Minibinder design against a hemerythrin domain-containing protein from Betaproteobacteria

Target sequence: MKRSFPLIQLSREHHTALVLAKRAGTCVGDAAASAALLSRINSEYAPDLLAHFATEERELPGVVAPIAPSLILRLFNEHSQLRAFLARIHAGDVTALQPFGELLAAHVRFEERELFPCFETTSNN

Starting binder sequence: GLSFKERAHQILLEILEYYGIQLEDLVDEFEDEEAFDAFLDSVDFEDYPELVEPYSPEQKAELKADFAAQKERARAYYRAQRAAQ

The two are predicted to dock like this:
């Protein structure tokens, strides 16, 4: 099942996020891998992730909140937590990598399984 | 209907489609095999219950083995694509 506009680009960005999430979890206990991943997140991934969160916060609530306000509340809550992890990662805290990866993966799955289908059902009618 | 092997293949394609990924374009979407492995390890058909809802627990166990085999075939397809680049 294909995603509809405007979700197509957001979903494309989600596979990159899942790869990042997995790497953040598997580098635990490897100091060199953790430092390298932390640096790559700060220089490459974080700007794209923050832009992704901002796009979702701008585009989705108008369609979804009238029907399912709890999904939008969860969107903002999990984005807030992910931004907090990114701030710890920016400050050099490698211990944030594992919980960041766990939440990021769960968040992507929430969006793909619950949030985006709600948006598509509502906007395609 | 579809065999479990055929259904497992279709489920993998459905999951890829959720992320806007076509099987023939894997090298464009994943920078190396490690990235594709990480993605495949991140997805499990049980996280998409709408794709497997009609199946019994016994059928899901059989489907799980077929799905793992389809992931391995997808890895081989990625390698072939990469070699052709």
């Amino acid at each position: 099942m294909k995603r509809s506009f405007p979700l197509i680009q957001l979903s494309r960005e989600h596979h990159t996020a899942l790869v990042l999430a997995k790497r953040a979890g598997t580098c635990v206990g490897d100091a060199a891998a953790s430092a390298a991943l932390l640096s790559r997140i700060n220089s490459e991934y974080a700007p794209d992730l923050l832009a992704h969160f901002a796009t979702e916060e701008r585009e989705l609530p108008g369609v979804v909140a009238p029907i399912a306000p709890s999904l939008i509340l969860r969107l903002f809550n999990e984005h807030s937590q992910l931004r907090a992890f990114l701030a710890r990662i920016h400050a050099g805290d490698v211990t944030a990598l594992q919980p960041f990866g766990e939440l990021l993966a769960a968040h992507v799955r929430f969006e793909e399984r619950e949030l985006f289908p709600c948006f598509e059902t509502t906007s395609n009618n | 209907g579809l065999s479990f092997k055929e259904r497992a293949h279709q489920i993998l394609l459905e999951i890829l489609e959720y992320y806007g990924i076509q099987l023939e374009d894997l090298v464009d979407e994943f920078e190396d095999e490690e990235a594709f492995d990480a993605f495949l390890d991140s997805v499990d058909f049980e996280d998409y219950p709408e794709l497997v809802e009609p199946y019994s627990p016994e059928q899901k166990a059989e489907l799980k083995a077929d799905f793992a085999a389809q992931k391995e075939r997808a890895r081989a397809y990625y390698r072939a694509q990469r070699a052709a680049q």

All structures and binding outcomes here were computed, and none was checked by experiment.

Candidate 1. The binder was modified through Val43→Tyr, and its predicted affinity for the target fell. Val43, in a loop, had only grazed the target's Leu18. With tyrosine there, the binder could not be placed with confidence, perhaps because the large ring did not fit. The starting design remained the running best.

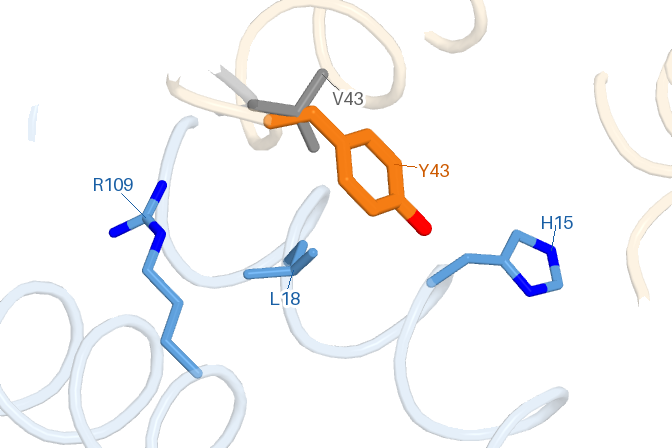
Val43→Tyr overlaid on the earlier pose near target His15, Leu18 and Arg109, with the old side chain gray, the new one orange and target residues blue. In every panel, a dashed line is a polar contact in that particular model; the text counts only contacts that most of the models share.

Candidate 2. Checked Arg7→Tyr/Tyr19→Phe/Glu31→Asp/Pro49→Glu in silico; it looked like a downgrade. Tyr19, in the binder's first helix, had rested against target His14, His15, Leu18 and Glu112, while Glu31, in a loop, had formed salt bridges with target Arg23 and Arg40. Arg7 and Pro49 had made little or no contact. No reliable pose emerged, and the missing hydroxyl and shorter acid were plausible but unseparated causes.

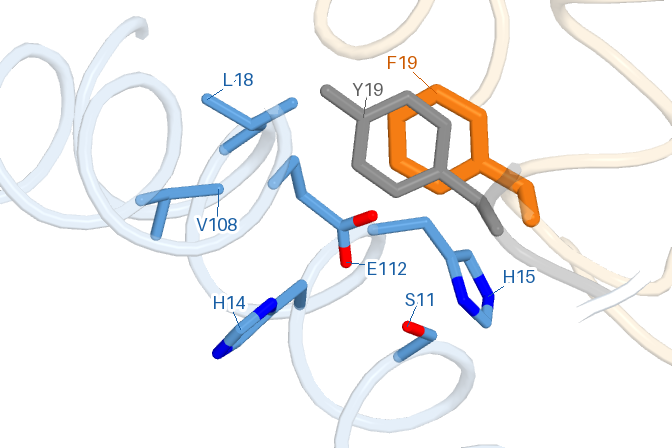
Tyr19→Phe overlaid on the earlier pose, among target His14, His15, Leu18 and Glu112.

Candidate 3. It seemed that Tyr19→Val/Glu31→Leu left predicted affinity lower. Valine lacks the broad ring that had lain against the target's histidines, and leucine offers no charge to its arginines. Either loss might explain why the binding mode became uncertain.

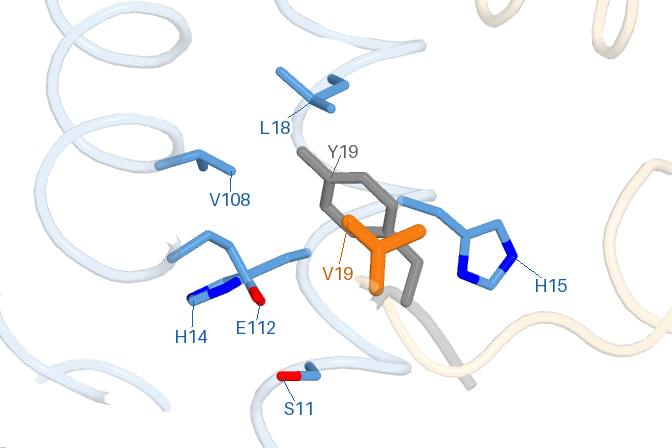
Tyr19→Val overlaid on the earlier pose, beside target His14, His15, Leu18 and Glu112.

Candidate 4. With Glu31→Tyr/Pro49→Ala, the binder's modelled affinity dropped. The complex again had no dependable arrangement. Since Pro49 had scarcely reached target Arg113, the likelier cause was losing the carboxylate that had paired with target Arg23 and Arg40, although removing a proline could also have altered the start of the fourth helix.

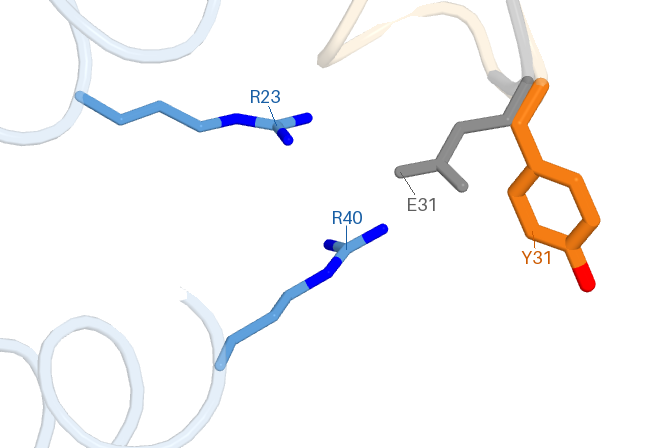
Glu31→Tyr overlaid on the earlier pose, next to target Arg23 and Arg40.

Candidate 5. Tyr18→Lys was checked in silico and looked like an upgrade. Tyr18, in the first helix, had made a backbone hydrogen bond to target Ser11. Lys18 lacked that bond and sat close to target Arg3, a like charge that would ordinarily repel it. These contacts did not explain the gain. The candidate became the running best.

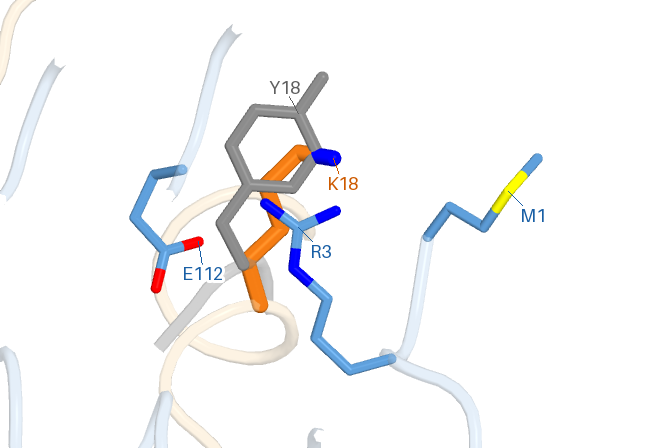
Tyr18→Lys with target Met1, Arg3 and Glu112.

Candidate 6. Tyr19→Ile/Ile21→Leu/Glu29→Tyr/Phe30→Tyr appeared to leave computed affinity far lower. All the original residues had met target His15: Tyr19, Ile21 and Phe30 through packing, and Glu29 through a backbone hydrogen bond. Glu29 had also paired with target Arg12, and Phe30 had touched target Val19. Reshaping so much around one histidine probably spoiled the fit, and no trustworthy pose was found. The Lys18 design stayed the running best.

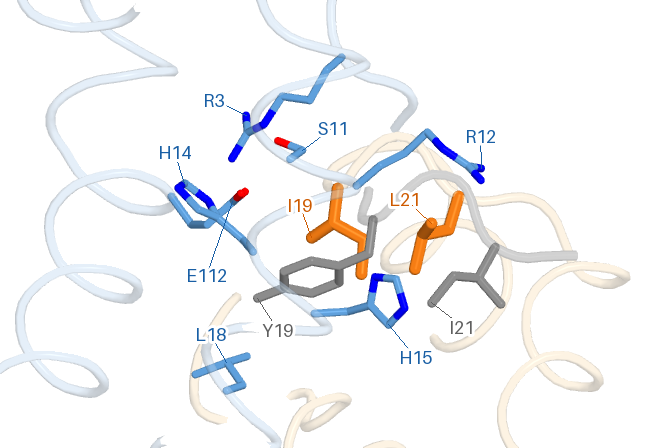
Tyr19→Ile/Ile21→Leu overlaid on the earlier pose, near target Arg12, His14, His15 and Leu18.

Candidate 7. The replacement Ala38→Val was made, and the binder's expected affinity declined. In the third helix, valine leaned on target Val19 and Lys22 just as alanine had, but the binder's Phe30 lost its contact with Val19. A side chain that branches so near the backbone may have nudged the surfaces apart without reaching anything new.

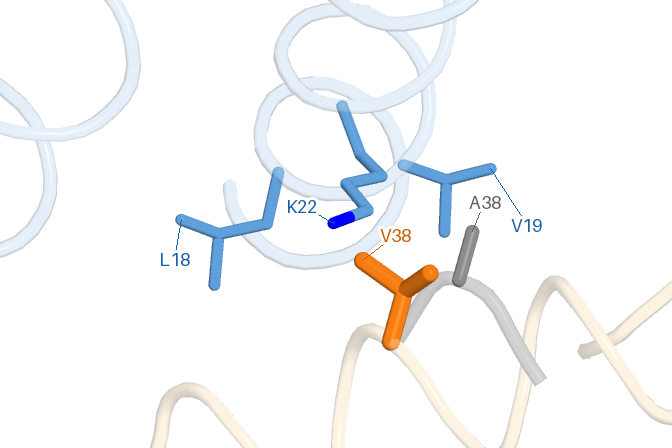
Ala38→Val against target Leu18, Val19 and Lys22.

Candidate 8. Checked Glu17→Asp/Gly20→Asp/Ala38→Leu/Gln59→Glu in silico; it looked like a large upgrade. In the preceding design, Glu17 had only packed against target Lys2. Asp17 kept that contact, touched target Met1, and added a salt bridge and a hydrogen bond to Lys2, the latter to its backbone.

In the loop after the first helix, Asp20 retained glycine's backbone hydrogen bond to target Arg12, formed salt bridges with Lys2 and Arg12, and packed against Ile8 and Arg12. Leu38 extended the Val19 and Lys22 contact to target Arg23, while position 59 stayed clear of the target. Short acids seemed to suit this basic patch, though no replacement could be credited alone. All were carried into the new running best.

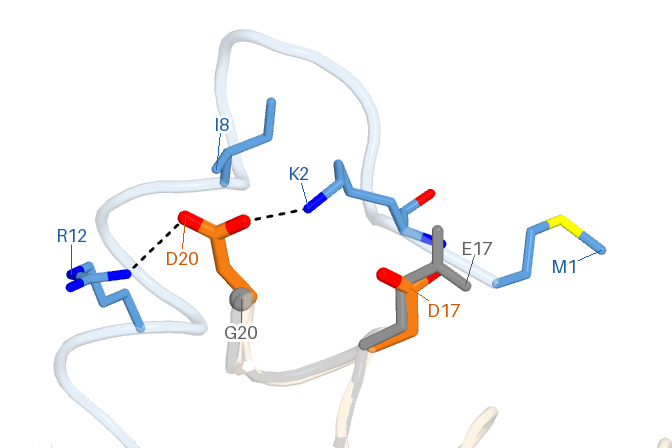
Glu17→Asp/Gly20→Asp with target Met1, Lys2, Ile8 and Arg12.

Candidate 9. It seemed that Lys18→Tyr/Asp20→Gly/Val52→Gly/Glu59→Gln left predicted affinity much lower. Gly20 kept only the backbone hydrogen bond to target Arg12, giving up the aspartate's salt bridges and packing. Tyr18 now rested on target Lys2, and the binder's Asp17 no longer packed against Met1 or Lys2. A backbone hydrogen bond gained between binder Ser42 and target Arg109 evidently did not compensate. Positions 52 and 59 made no steady contact, although glycine could have weakened the fourth helix. The result was consistent with Asp20 mattering, without isolating it.

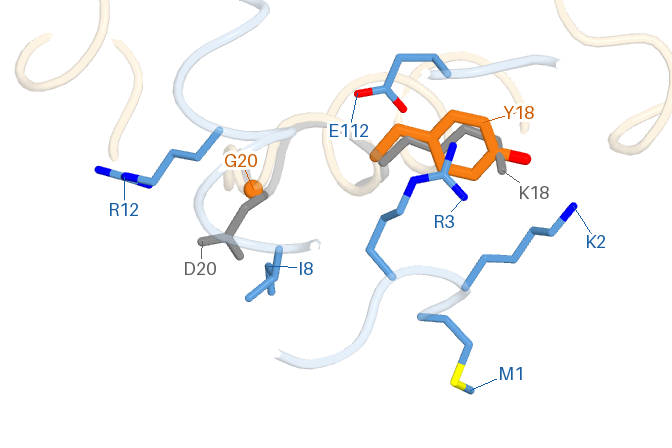
Lys18→Tyr/Asp20→Gly near target Lys2, Arg3, Ile8 and Arg12.

Candidate 10. The binder was altered through Lys18→Tyr/Ile21→Val/Ala35→Leu/Leu38→Tyr, and its modelled affinity fell steeply. No convincing pose remained. Valine shortened the side chain that had met target His15, while positions 35 and 38 both grew on the helix face toward target Val19 and Arg23. Crowding was possible, but so was a cost from undoing the favorable Lys18 replacement.

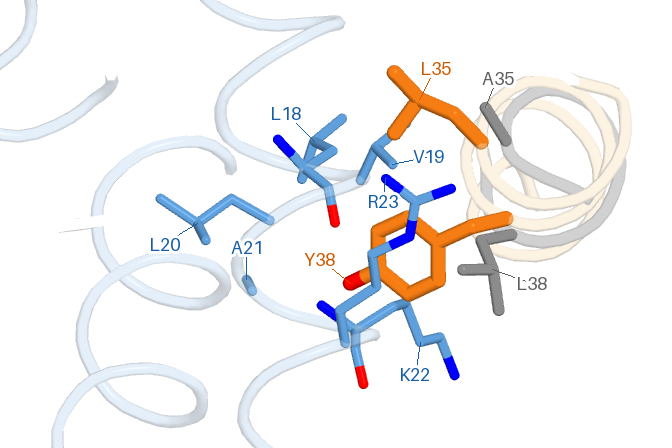
Leu38→Tyr/Ala35→Leu overlaid on the earlier pose, facing target Val19, Lys22 and Arg23.

Candidate 11. Lys18→Tyr/Ile21→Phe/Ala35→Ile/Leu38→Ala, checked in silico, looked like a major downgrade. Here position 21 grew beside target His15, and position 38 lost the reach that had brought it to target Arg23. The binder's placement was again unresolved. Like the previous candidate, this one restored Tyr18 and enlarged Ala35, so the pair could not establish a size preference at 21 or 38.

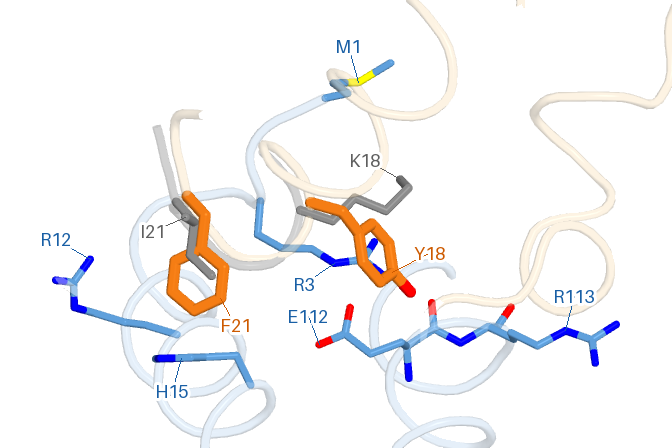
Lys18→Tyr/Ile21→Phe overlaid on the earlier pose, near target Arg3, Arg12, His15 and Glu112.

Candidate 12. Asp17→Trp/Ala35→Asp appeared to leave expected affinity far lower. Trp17 still lay against target Met1 and Lys2 but lost the salt bridge and hydrogen bond to Lys2. Asp35 touched target Val19 and paired with Arg23, while the binder's Glu31 lost its own bridge to that arginine, suggesting that the new acid merely took over an existing partner. Binder Glu29 also lost its hydrogen bond to target His15, though Ser42 gained one to Arg109.

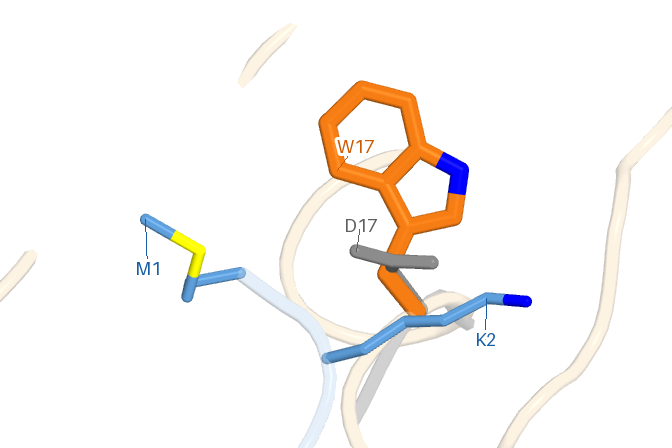
Asp17→Trp beside target Met1 and Lys2.

Candidate 13. With Glu29→Asp, the binder's predicted affinity held about steady. The shorter acid, in the second helix, preserved both the salt bridge with target Arg12 and the backbone hydrogen bond to His15. Either length apparently served here. The replacement was not kept, and candidate 8 remained the running best.

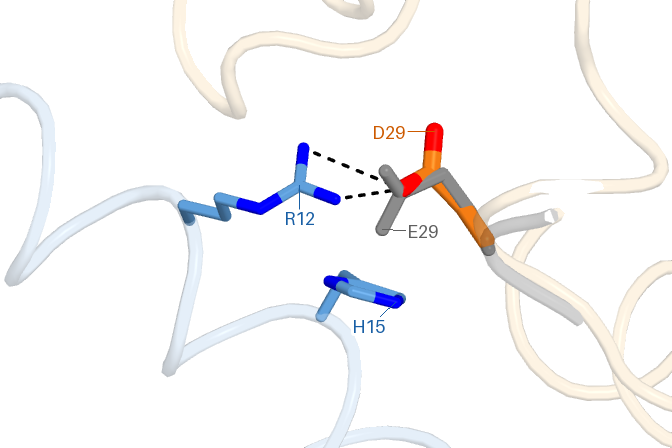
Glu29→Asp with target Arg12 and His15.

Candidate 14. Checked Ala35→Asp/Phe39→Asp/Ser42→Ile/Asp47→Arg in silico; it looked like a severe downgrade. In the third helix, Phe39 had covered target His15 and Leu18, and Ser42 had also met Leu18. Asp47, in the following loop, had formed salt bridges with target Arg109 and Arg113. The candidate could not be positioned reliably. Putting a charge against a leucine and facing arginines with another arginine were both likely liabilities.

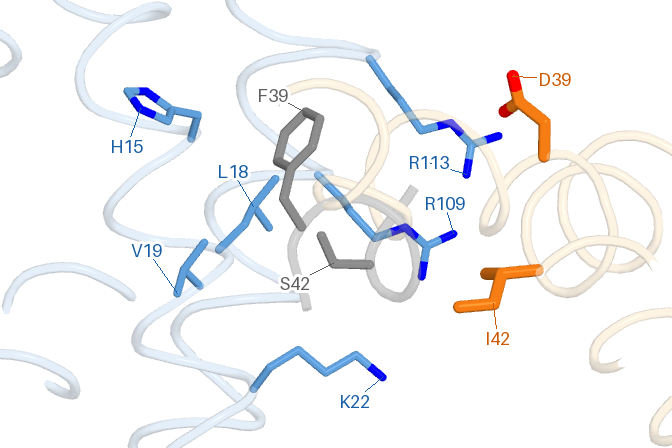
Phe39→Asp/Ser42→Ile overlaid on the earlier pose, near target His15, Leu18, Lys22 and Arg109.

Candidate 15. It seemed that Asp17→Glu/Glu31→Asn left computed affinity lower. Despite keeping the charge, Glu17 only brushed target Met1 and Lys2, suggesting that side-chain length mattered here. Neutral Asn31 lost the bridges to target Arg23 and Arg40 and found no lasting partner. Binder Ser42 again gained a backbone hydrogen bond to target Arg109, without rescuing the candidate.

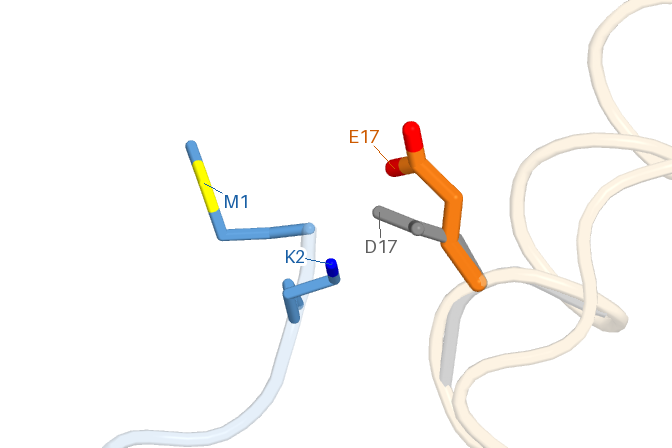
Asp17→Glu next to target Met1 and Lys2.

Candidate 16. The binder was modified through Leu38→Phe/Glu50→Asp, and its predicted affinity rose. Phe38 kept leucine's contacts with target Val19, Lys22 and Arg23 and also reached Thr26. An aromatic ring can lie well along the hydrocarbon portions of lysine and arginine. Elsewhere, binder Ala35 settled against target Val19, and Lys18 against Arg3. Asp50, in the fourth helix, only skimmed target Met1, so the ring was the likelier contributor, though it was not tested alone. Both replacements entered the running best.

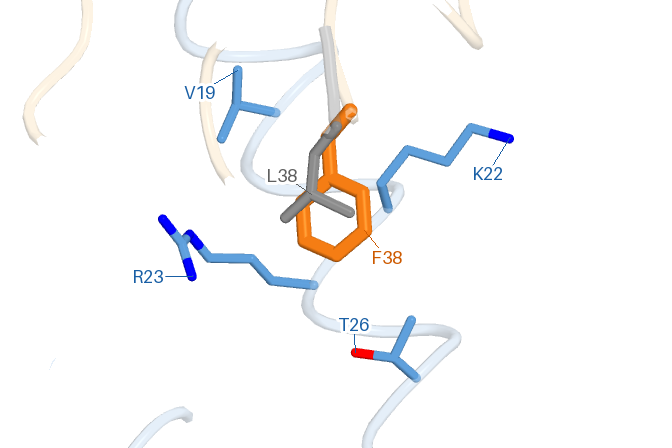
Leu38→Phe against target Val19, Lys22, Arg23 and Thr26.

Candidate 17. Glu14→Ser/Glu31→Arg/Glu34→Leu/Asp41→Phe was checked in silico and looked like a large downgrade. Glu31 and Glu34 had both paired with target Arg23, and Glu31 also with Arg40. Glu14 had hydrogen-bonded to the backbone of target Met1, while Asp41 had hardly touched Lys22. No credible pose was obtained, plausibly because the binder shed acids and added a positive charge opposite a basic surface.

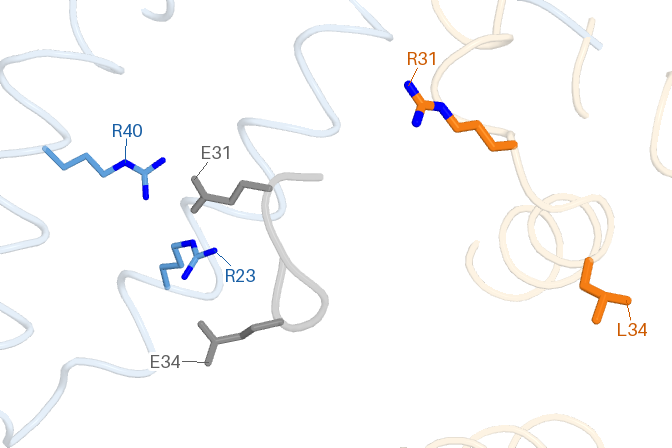
Glu31→Arg/Glu34→Leu overlaid on the earlier pose, facing target Arg23 and Arg40.

Candidate 18. Tyr19→Phe/Glu29→Asp/Glu31→Leu/Ala35→Phe appeared to leave modelled affinity much lower. The binding mode was uncertain. Asp29 had been tolerated alone, so suspicion fell on the lost Tyr19 hydroxyl, the lost Glu31 charge, and the ring placed where Ala35 had fitted against target Val19.

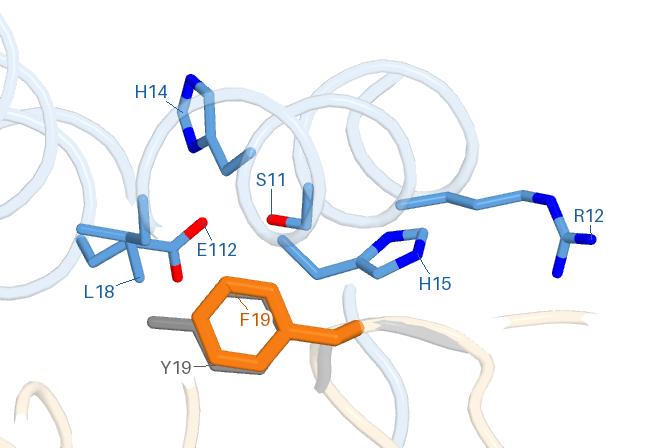
Tyr19→Phe overlaid on the earlier pose, among target His14, His15, Leu18 and Glu112.

The overall best was candidate 16, which had a confidently modelled interface and was predicted to bind far better than the starting design. It carried Glu17→Asp/Tyr18→Lys/Gly20→Asp/Ala38→Phe/Glu50→Asp/Gln59→Glu.

Final binder sequence: GLSFKERAHQILLEILDKYDIQLEDLVDEFEDEEAFDFFLDSVDFEDYPDLVEPYSPEEKAELKADFAAQKERARAYYRAQRAAQ

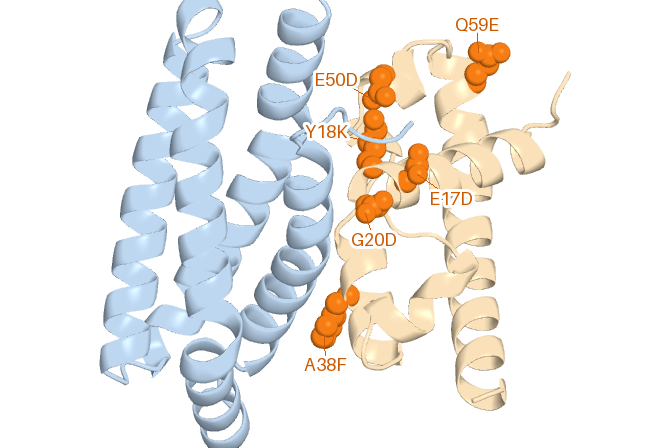
The final complex, with the target pale blue, the binder pale orange and side chains that differ from the start shown as orange spheres.

For this target, the predictions favored a largely aromatic core ringed by acids. In the core, binder Tyr19, Ile21, Phe30 and Phe39 gathered around target His15, with Tyr19, Phe39 and Ser42 covering Leu18. Position 38 appeared to suit leucine or, probably better, phenylalanine, spread across target Val19, Lys22 and Arg23, with a small alanine alongside at 35.

Around the rim, the favored binder offered Asp17 and Asp20 to target Lys2, Asp20 and either acid at 29 to Arg12, Glu31, Asp32 and Glu34 to Arg23, Glu31 also to Arg40, and Asp47 to Arg109 and Arg113. Lysine was preferred to tyrosine at binder position 18, for reasons the contacts left unclear.

The predictions argued directly against valine at binder position 38 and tyrosine at 43. They also disfavored every candidate that replaced Tyr19, Ile21 or Glu31, enlarged Ala35, or removed Asp17 or Asp20, although those replacements always came in combination and their separate costs remained unknown.